# Minibinder mutations against a bacterial DUF559 domain-containing protein

The target is a bacterial DUF559 domain-containing protein.

Target sequence: MKPYNKNLKQASRDLRNNMTDAEKLLWSRLRNKQILGLQFYRQKPILNYIVDFYCPAANLVIECDGSQHFTDDGLEVDRIRDEALMQLGLKVLRFDNGQVVGQLDDAVDQIYESLNNN

Starting binder: MTKEELLEKMRESAIAAYEGFKKLKKSRPEVYAKVKPHIEKLYELAKQGKEGSKEAREAADEANAIAQDESDVISDFLDAIFDYQDYAHELAQ

Co-folded model of the target and the binder:
């Protein structure tokens, strides 16, 4: 089982160049080791997926709703994706656009809580 | 993947990162200058068969941390550094 699909490189490149407003807002709070001195990475390829944010030291993946972009069966695709990531030992936090845009501090608090409960 | 296969992938990724880094000079000269000492260190260590060393991993980590703080994504360079870090993380397991 490969750590990621090489065919995702162009898609990952495109996503990193075209972040949504919600992703930009959340990144503004994660970048530069602002959270507990931990390094986060954005638009990271893992398995057959591109995750929005990834903290390797905490085995944490963070997903924003806007990054999913209208799948035909989004809830089941999300469940399969989350289960695959959890089998690698990764914890997945998922936020929708409303939580990030309207309640950014609360989203950041949940991230802190997840890191402390590791 | 065996330890030897992981080290070979890390070496290949370090070389690819160096090639992508050279492209930054024209497109993002300020990022180029900031990552240069780290990518050159990673590349030189890989040429010496030291791609799995702590020093090589720290150099890759520093280069990626600098790149992540930029507003724009630097695609070929960043992809190669991610590959290196993924293999390095697996090797440390």
């Amino acid at each position: 089982m490969k750590p990621y699909n090489k065919n995702l490189k162009q898609a990952s490149r495109d996503l990193r160049n075209n972040m949504t407003d919600a992703e930009k807002l959340l990144w503004s709070r994660l970048r530069n080791k602002q959270i507990l001195g931990l390094q986060f990475y954005r638009q990271k390829p893992i398995l057959n997926y591109i995750v929005d944010f990834y903290c390797p030291a905490a085995n944490l993946v963070i997903e924003c709703d806007g990054s999913q972009h209208f799948t035909d069966d989004g809830l089941e695709v999300d469940r399969i994706r989350d289960e695959a990531l959890m089998q690698l030992g990764l914890k997945v936090l998922r936020f929708d656009n409303g939580q990030v845009v309207g309640q950014l501090d609360d989203a950041v608090d949940q991230i802190y809580e997840s890191l402390n409960n590791n | 993947m065996t330890k030897e296969e992981l080290l070979e992938k890390m070496r290949e990724s370090a070389i690819a990162a160096y090639e992508g880094f050279k492209k930054l000079k024209k497109s993002r000269p300020e990022v180029y200058a900031k990552v240069k000492p780290h990518i050159e260190k990673l590349y030189e260590l890989a040429k010496q068969g030291k791609e799995g060393s702590k020093e090589a991993r720290e150099a890759a980590d520093e280069a990626n941390a600098i790149a992540q703080d930029e507003s724009d994504v630097i695609s070929d360079f960043l992809d190669a550094i991610f590959d290196y870090q993924d293999y390095a993380h697996e090797l440390a397991q």

All structures and binding outcomes here come from computation, not experiment.

## Binder helix 4 at target Y41 and K44

The first trial, F82->G, removes a binder ring that rests against target Y41 and K44. Model output indicates impaired binding relative to the starting design. No reliable bound arrangement emerges, probably because glycine offers no side chain to cover these residues and favors helices poorly.

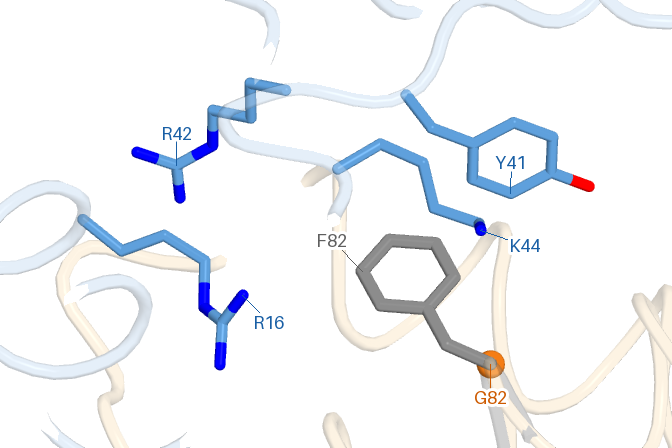
F82->G, overlaid on the earlier pose near target Y41 and K44, with the old side chain gray, the new residue orange and target residues blue. Each close-up shows one of several predicted models, with close polar atoms joined by dashes; the discussion ignores those that don't recur across predictions.

F82->L replaces the same ring with a branched hydrocarbon. The binder bearing it is predicted to stick worse than the starting design. Its placement is uncertain, which suggests that hydrophobicity alone cannot replace a flat aromatic surface.

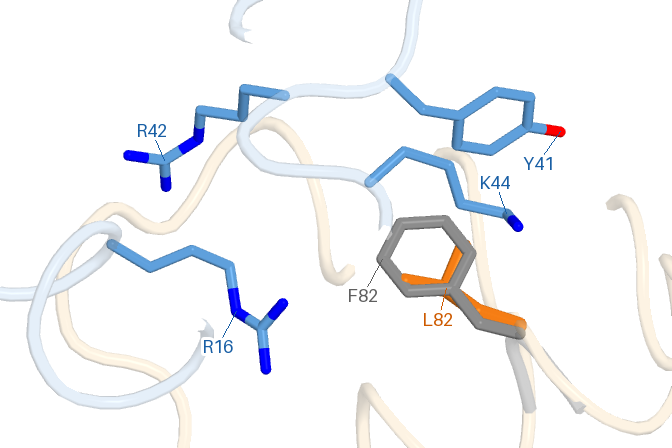
F82->L, overlaid on the earlier pose near target Y41 and K44.

F82->R puts a long, positive side chain there. The change seems to hurt predicted binding. The model again finds no convincing complex; arginine may be a poor substitute for the ring, especially beside positive K44.

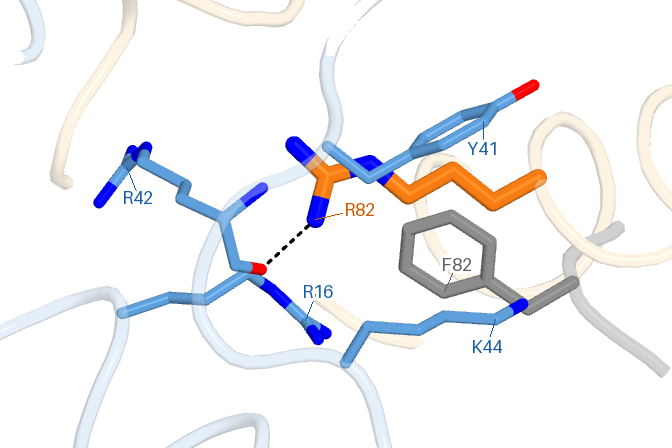
F82->R with target R16, Y41, R42 and K44.

## The end of binder helix 3 and the adjoining loop

Q68->L alters a helix 3 glutamine that lies against target W27 and Y41 and hydrogen-bonds to the R42 backbone. The model reports weaker binding than for the starting design. It cannot place the variant dependably, plausibly because leucine's side chain cannot form that hydrogen bond.

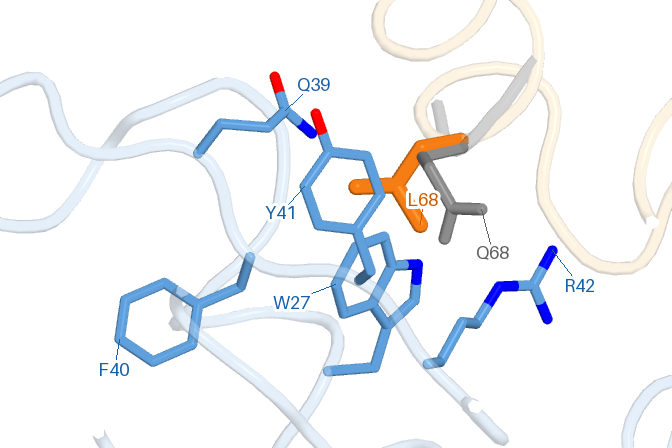
Q68->L, overlaid on the earlier pose near target W27, Y41 and R42.

E70->Q neutralizes a helix 3 residue whose backbone hydrogen-bonds to target R42. This binder is expected to hold the target less well than the starting design, and its pose is unresolved. A backbone contact does not explain the loss, though removing negative charge near a basic surface may matter.

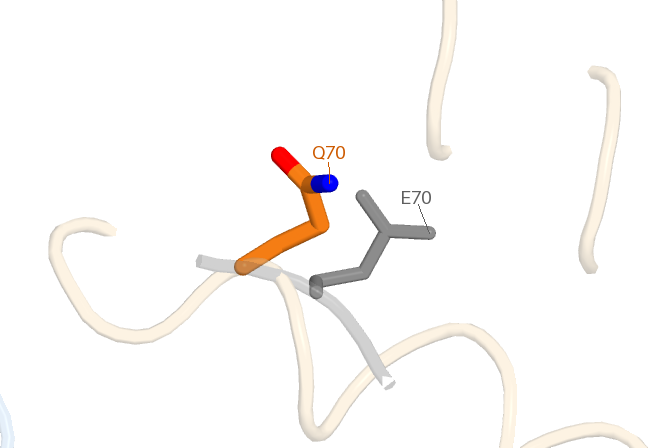
E70->Q, with no target residue near enough to draw.

S75->P changes a loop serine that touches target R13. The mutation appears to help predicted binding greatly, and the variant becomes the best design so far. P75 has no lasting target contact, and binder L78 loses its contact with R16. However, binder A65 now meets target Q39, D69 hydrogen-bonds to Q39, and Q68 gains a hydrogen bond to R42. Proline restricts the backbone, so it may hold the loop in a shape that seats neighboring residues better.

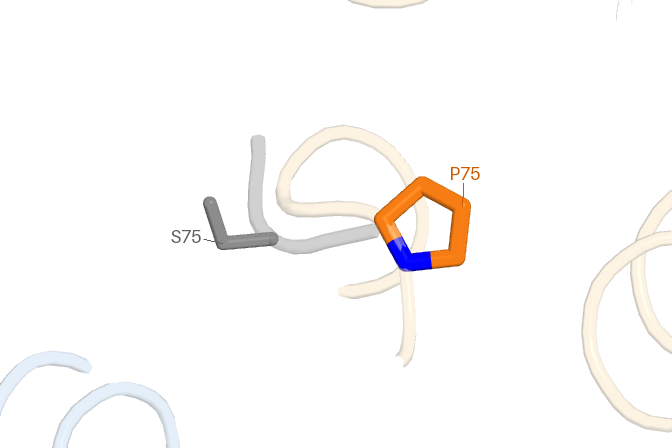
S75->P, with the old binder overlaid on the new pose and no target residue near enough to draw.

## Binder helix 4 at the target's N-terminal segment

D79->W, made on the P75 design, replaces an aspartate that forms salt bridges with target R13 and R16. Model output shows improved binding, and this becomes the best design so far, carrying both mutations forward. W79 lies across target Y4, L8, K9, S12, R16 and P45. Binder Q85 gains a hydrogen bond to Y41, while D83 loses its salt bridge with K9. Burying a broad ring against these residues, including the hydrocarbon stems of lysine and arginine, likely outweighs the lost charge pairs.

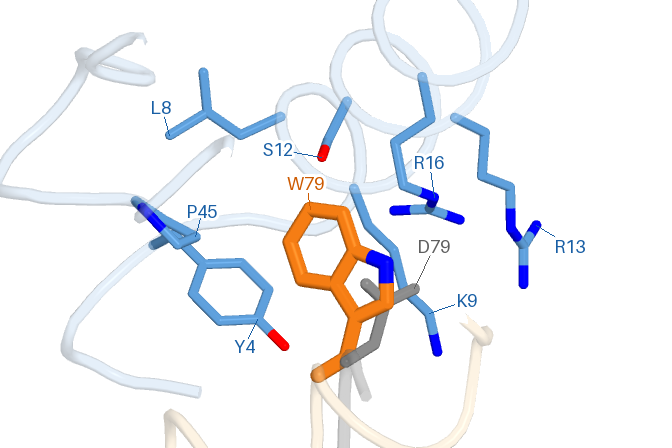
D79->W with target Y4, L8, K9, S12, R13, R16 and P45.

## Binder helix 3 and the loop at target R42

Q68->W enlarges the glutamine that now contacts target W27, Y41 and R42, hydrogen-bonding to R42 through both backbone and side chain. The binder bearing it is predicted to stick far worse than the best design so far. No trustworthy pose results. Tryptophan is probably too bulky here and cannot reproduce the amide's hydrogen bonds.

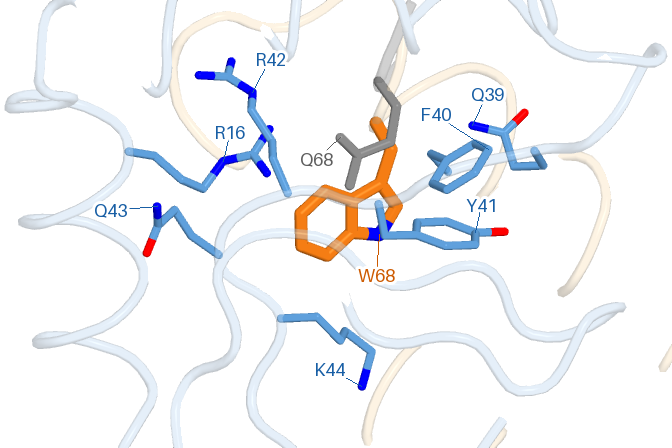
Q68->W with target Q39, Y41, R42 and Q43.

D72->S changes a loop aspartate whose backbone hydrogen-bonds to target R42. The change seems to hurt predicted binding severely, leaving the bound position uncertain. Serine has the same backbone groups, so the contact alone does not explain this; the aspartate may shape the loop or supply useful negative charge.

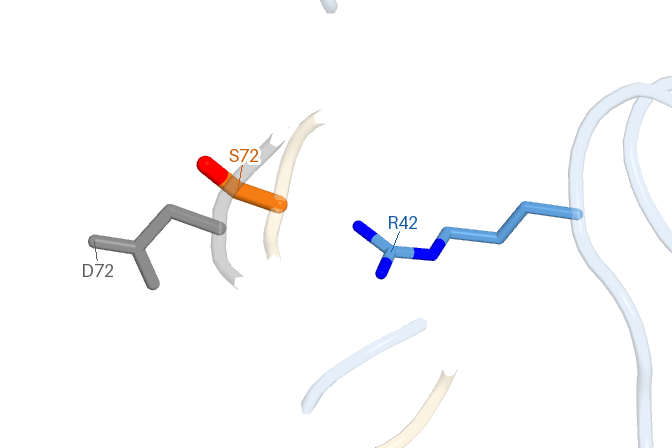
D72->S, overlaid on the earlier pose beside target R42.

## Binder helix 4 from target Y41 to Y4

F82->L is tried again, now with P75 and W79 present and the ring touching target Y41, K44 and P45. The model indicates much weaker binding than for the best design so far. It yields no credible complex, suggesting that the earlier gains do not remove the need for the ring.

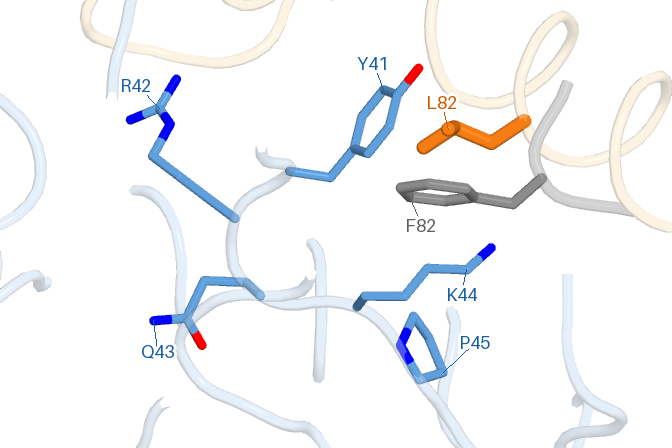
F82->L with target Y41, K44 and P45.

Q85->R replaces a helix 4 glutamine that hydrogen-bonds to target Y41. This binder is expected to attach far less well than the best design so far. Its pose is unreliable, and arginine's extra length and positive charge may both suit this basic target face poorly.

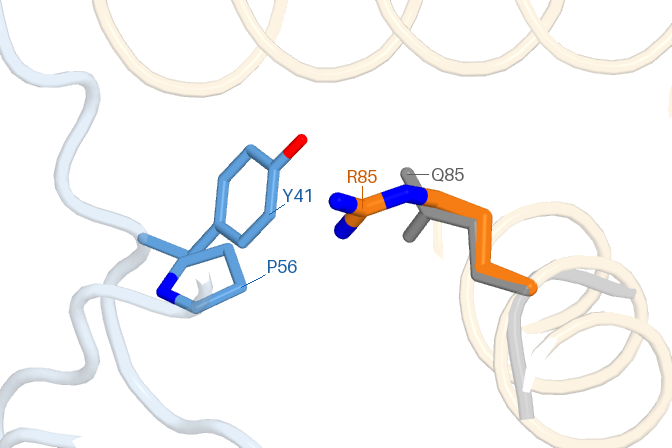
Q85->R, overlaid on the earlier pose near target Y41 and P56.

D83->Q changes a helix 4 aspartate that only grazes target Y4. The mutation appears to harm predicted binding greatly. Yet Q83 and binder F82 now touch Y4, D86 hydrogen-bonds to it, and Y87 reaches target M1. These added contacts do not account for the outcome; the loss of negative charge is one possible cause.

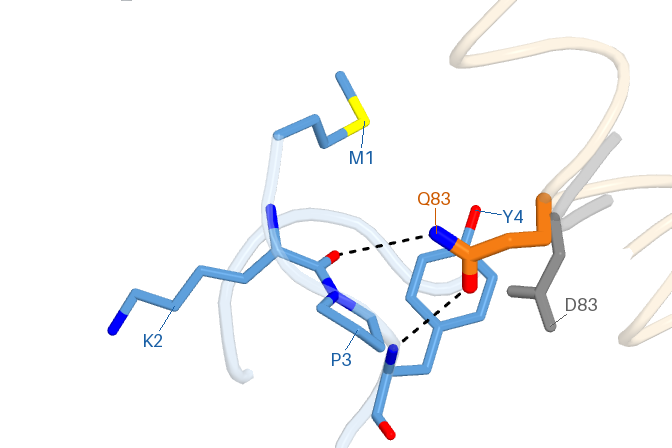
D83->Q with target M1, K2, P3 and Y4.

## Binder helix 3 at target W27

Q68->N shortens the side chain that spans target W27, Y41 and R42 while keeping its amide. Model output points to heavily impaired binding relative to the best design so far. N68 retains only the W27 contact. Binder V73 gains contact with target N17 and D83 pairs with K9, but D76 loses its salt bridge with R16 and W79 leaves L8. Taken with the leucine and tryptophan results, this suggests that the position needs both an amide and glutamine's reach.

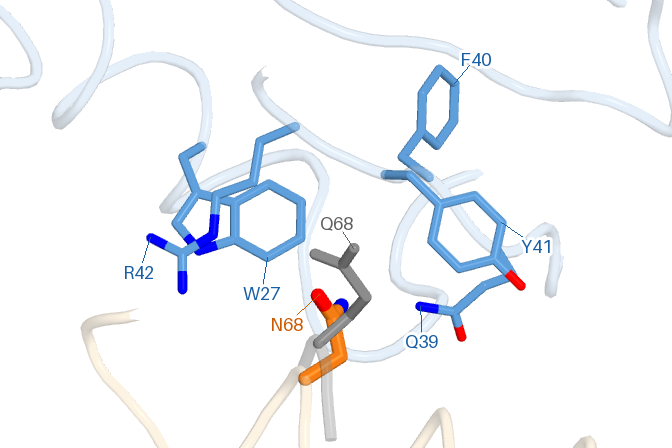
Q68->N with target W27, Y41 and R42.

## Binder helix 4 and the loop near target R16

W79->Q replaces the ring covering target Y4, L8, K9, S12, R16 and P45 with a smaller, polar group. The binder bearing it is predicted to stick far worse than the best design so far. The model settles on no dependable arrangement, probably because glutamine provides neither the ring's surface nor the original aspartate's charge.

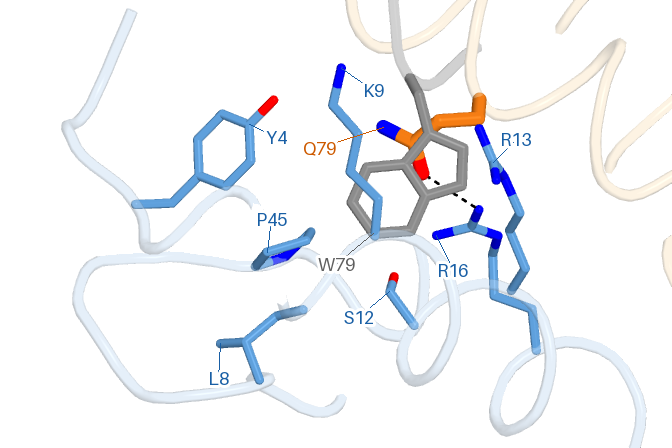
W79->Q with target Y4, L8, K9, S12, R16 and P45.

W79->R exchanges the same ring for a long, positive side chain. The change seems to hurt predicted binding badly. R79 touches target Y4 and K9 and hydrogen-bonds to the K9 backbone, but misses the rest of the patch. Binder A65 and D69 lose their contacts with Q39, and D72 loses its bond to R42. Poorer coverage and repulsion from target K9, R13 and R16 are likely causes.

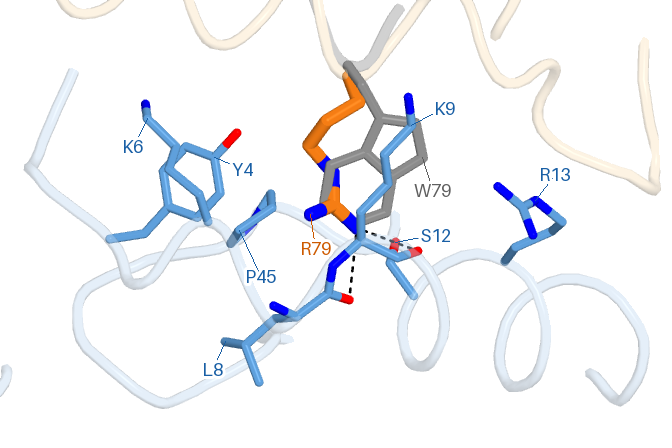
W79->R with target Y4, L8, K9, R13 and P45.

I74->M changes a loop isoleucine that nestles against target R16, R42 and Q43 and hydrogen-bonds to R16 through its backbone. Modelled binding is essentially unaltered, and the best design so far keeps I74. M74 preserves these contacts, although the binder's D76 loses its link to target R13, W79 to L8, and Q85 to Y41. The site apparently accommodates either hydrophobic side chain.

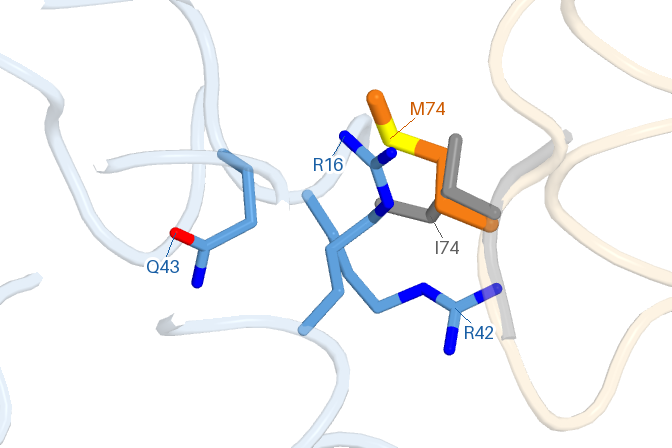
I74->M with target R16, R42 and Q43.

## The complete interface

The best design overall carries S75->P/D79->W. It has a confidently modelled interface and is predicted to bind far better than the starting design.

Final binder: MTKEELLEKMRESAIAAYEGFKKLKKSRPEVYAKVKPHIEKLYELAKQGKEGSKEAREAADEANAIAQDESDVIPDFLWAIFDYQDYAHELAQ

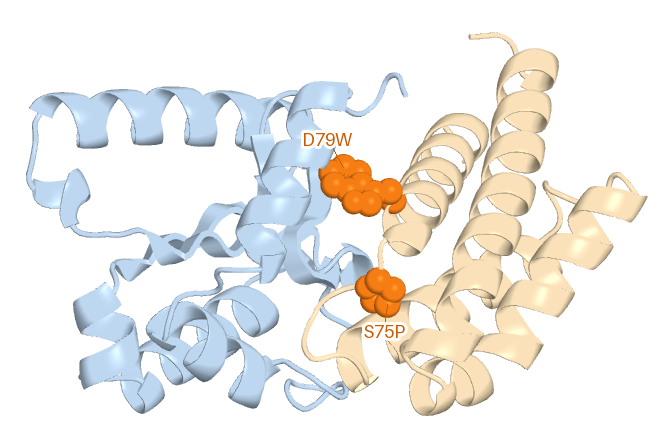
The final complex, with the target pale blue, the binder pale orange and the side chains of P75 and W79 as orange spheres.

The predictions favor a binder with aromatic rings on helix 4: W79 over the patch around target Y4, L8 and P45, and F82 against Y41, K44 and P45. They also favor glutamine at 68, reaching W27, Y41 and R42, and at 85, hydrogen-bonding to Y41. In the loop, proline is preferred to serine at 75, while 74 accepts isoleucine or methionine.

Acidic residues appear to suit this basic surface. Binder D76 pairs with target R13 and R16, and D86 with K44, though neither was mutated. Neutral replacements for E70, D72 and D83 all lower predicted binding. The predictions argue against those replacements, against arginine at 79, 82 or 85, against giving up either ring, and against changing the length or polarity of Q68.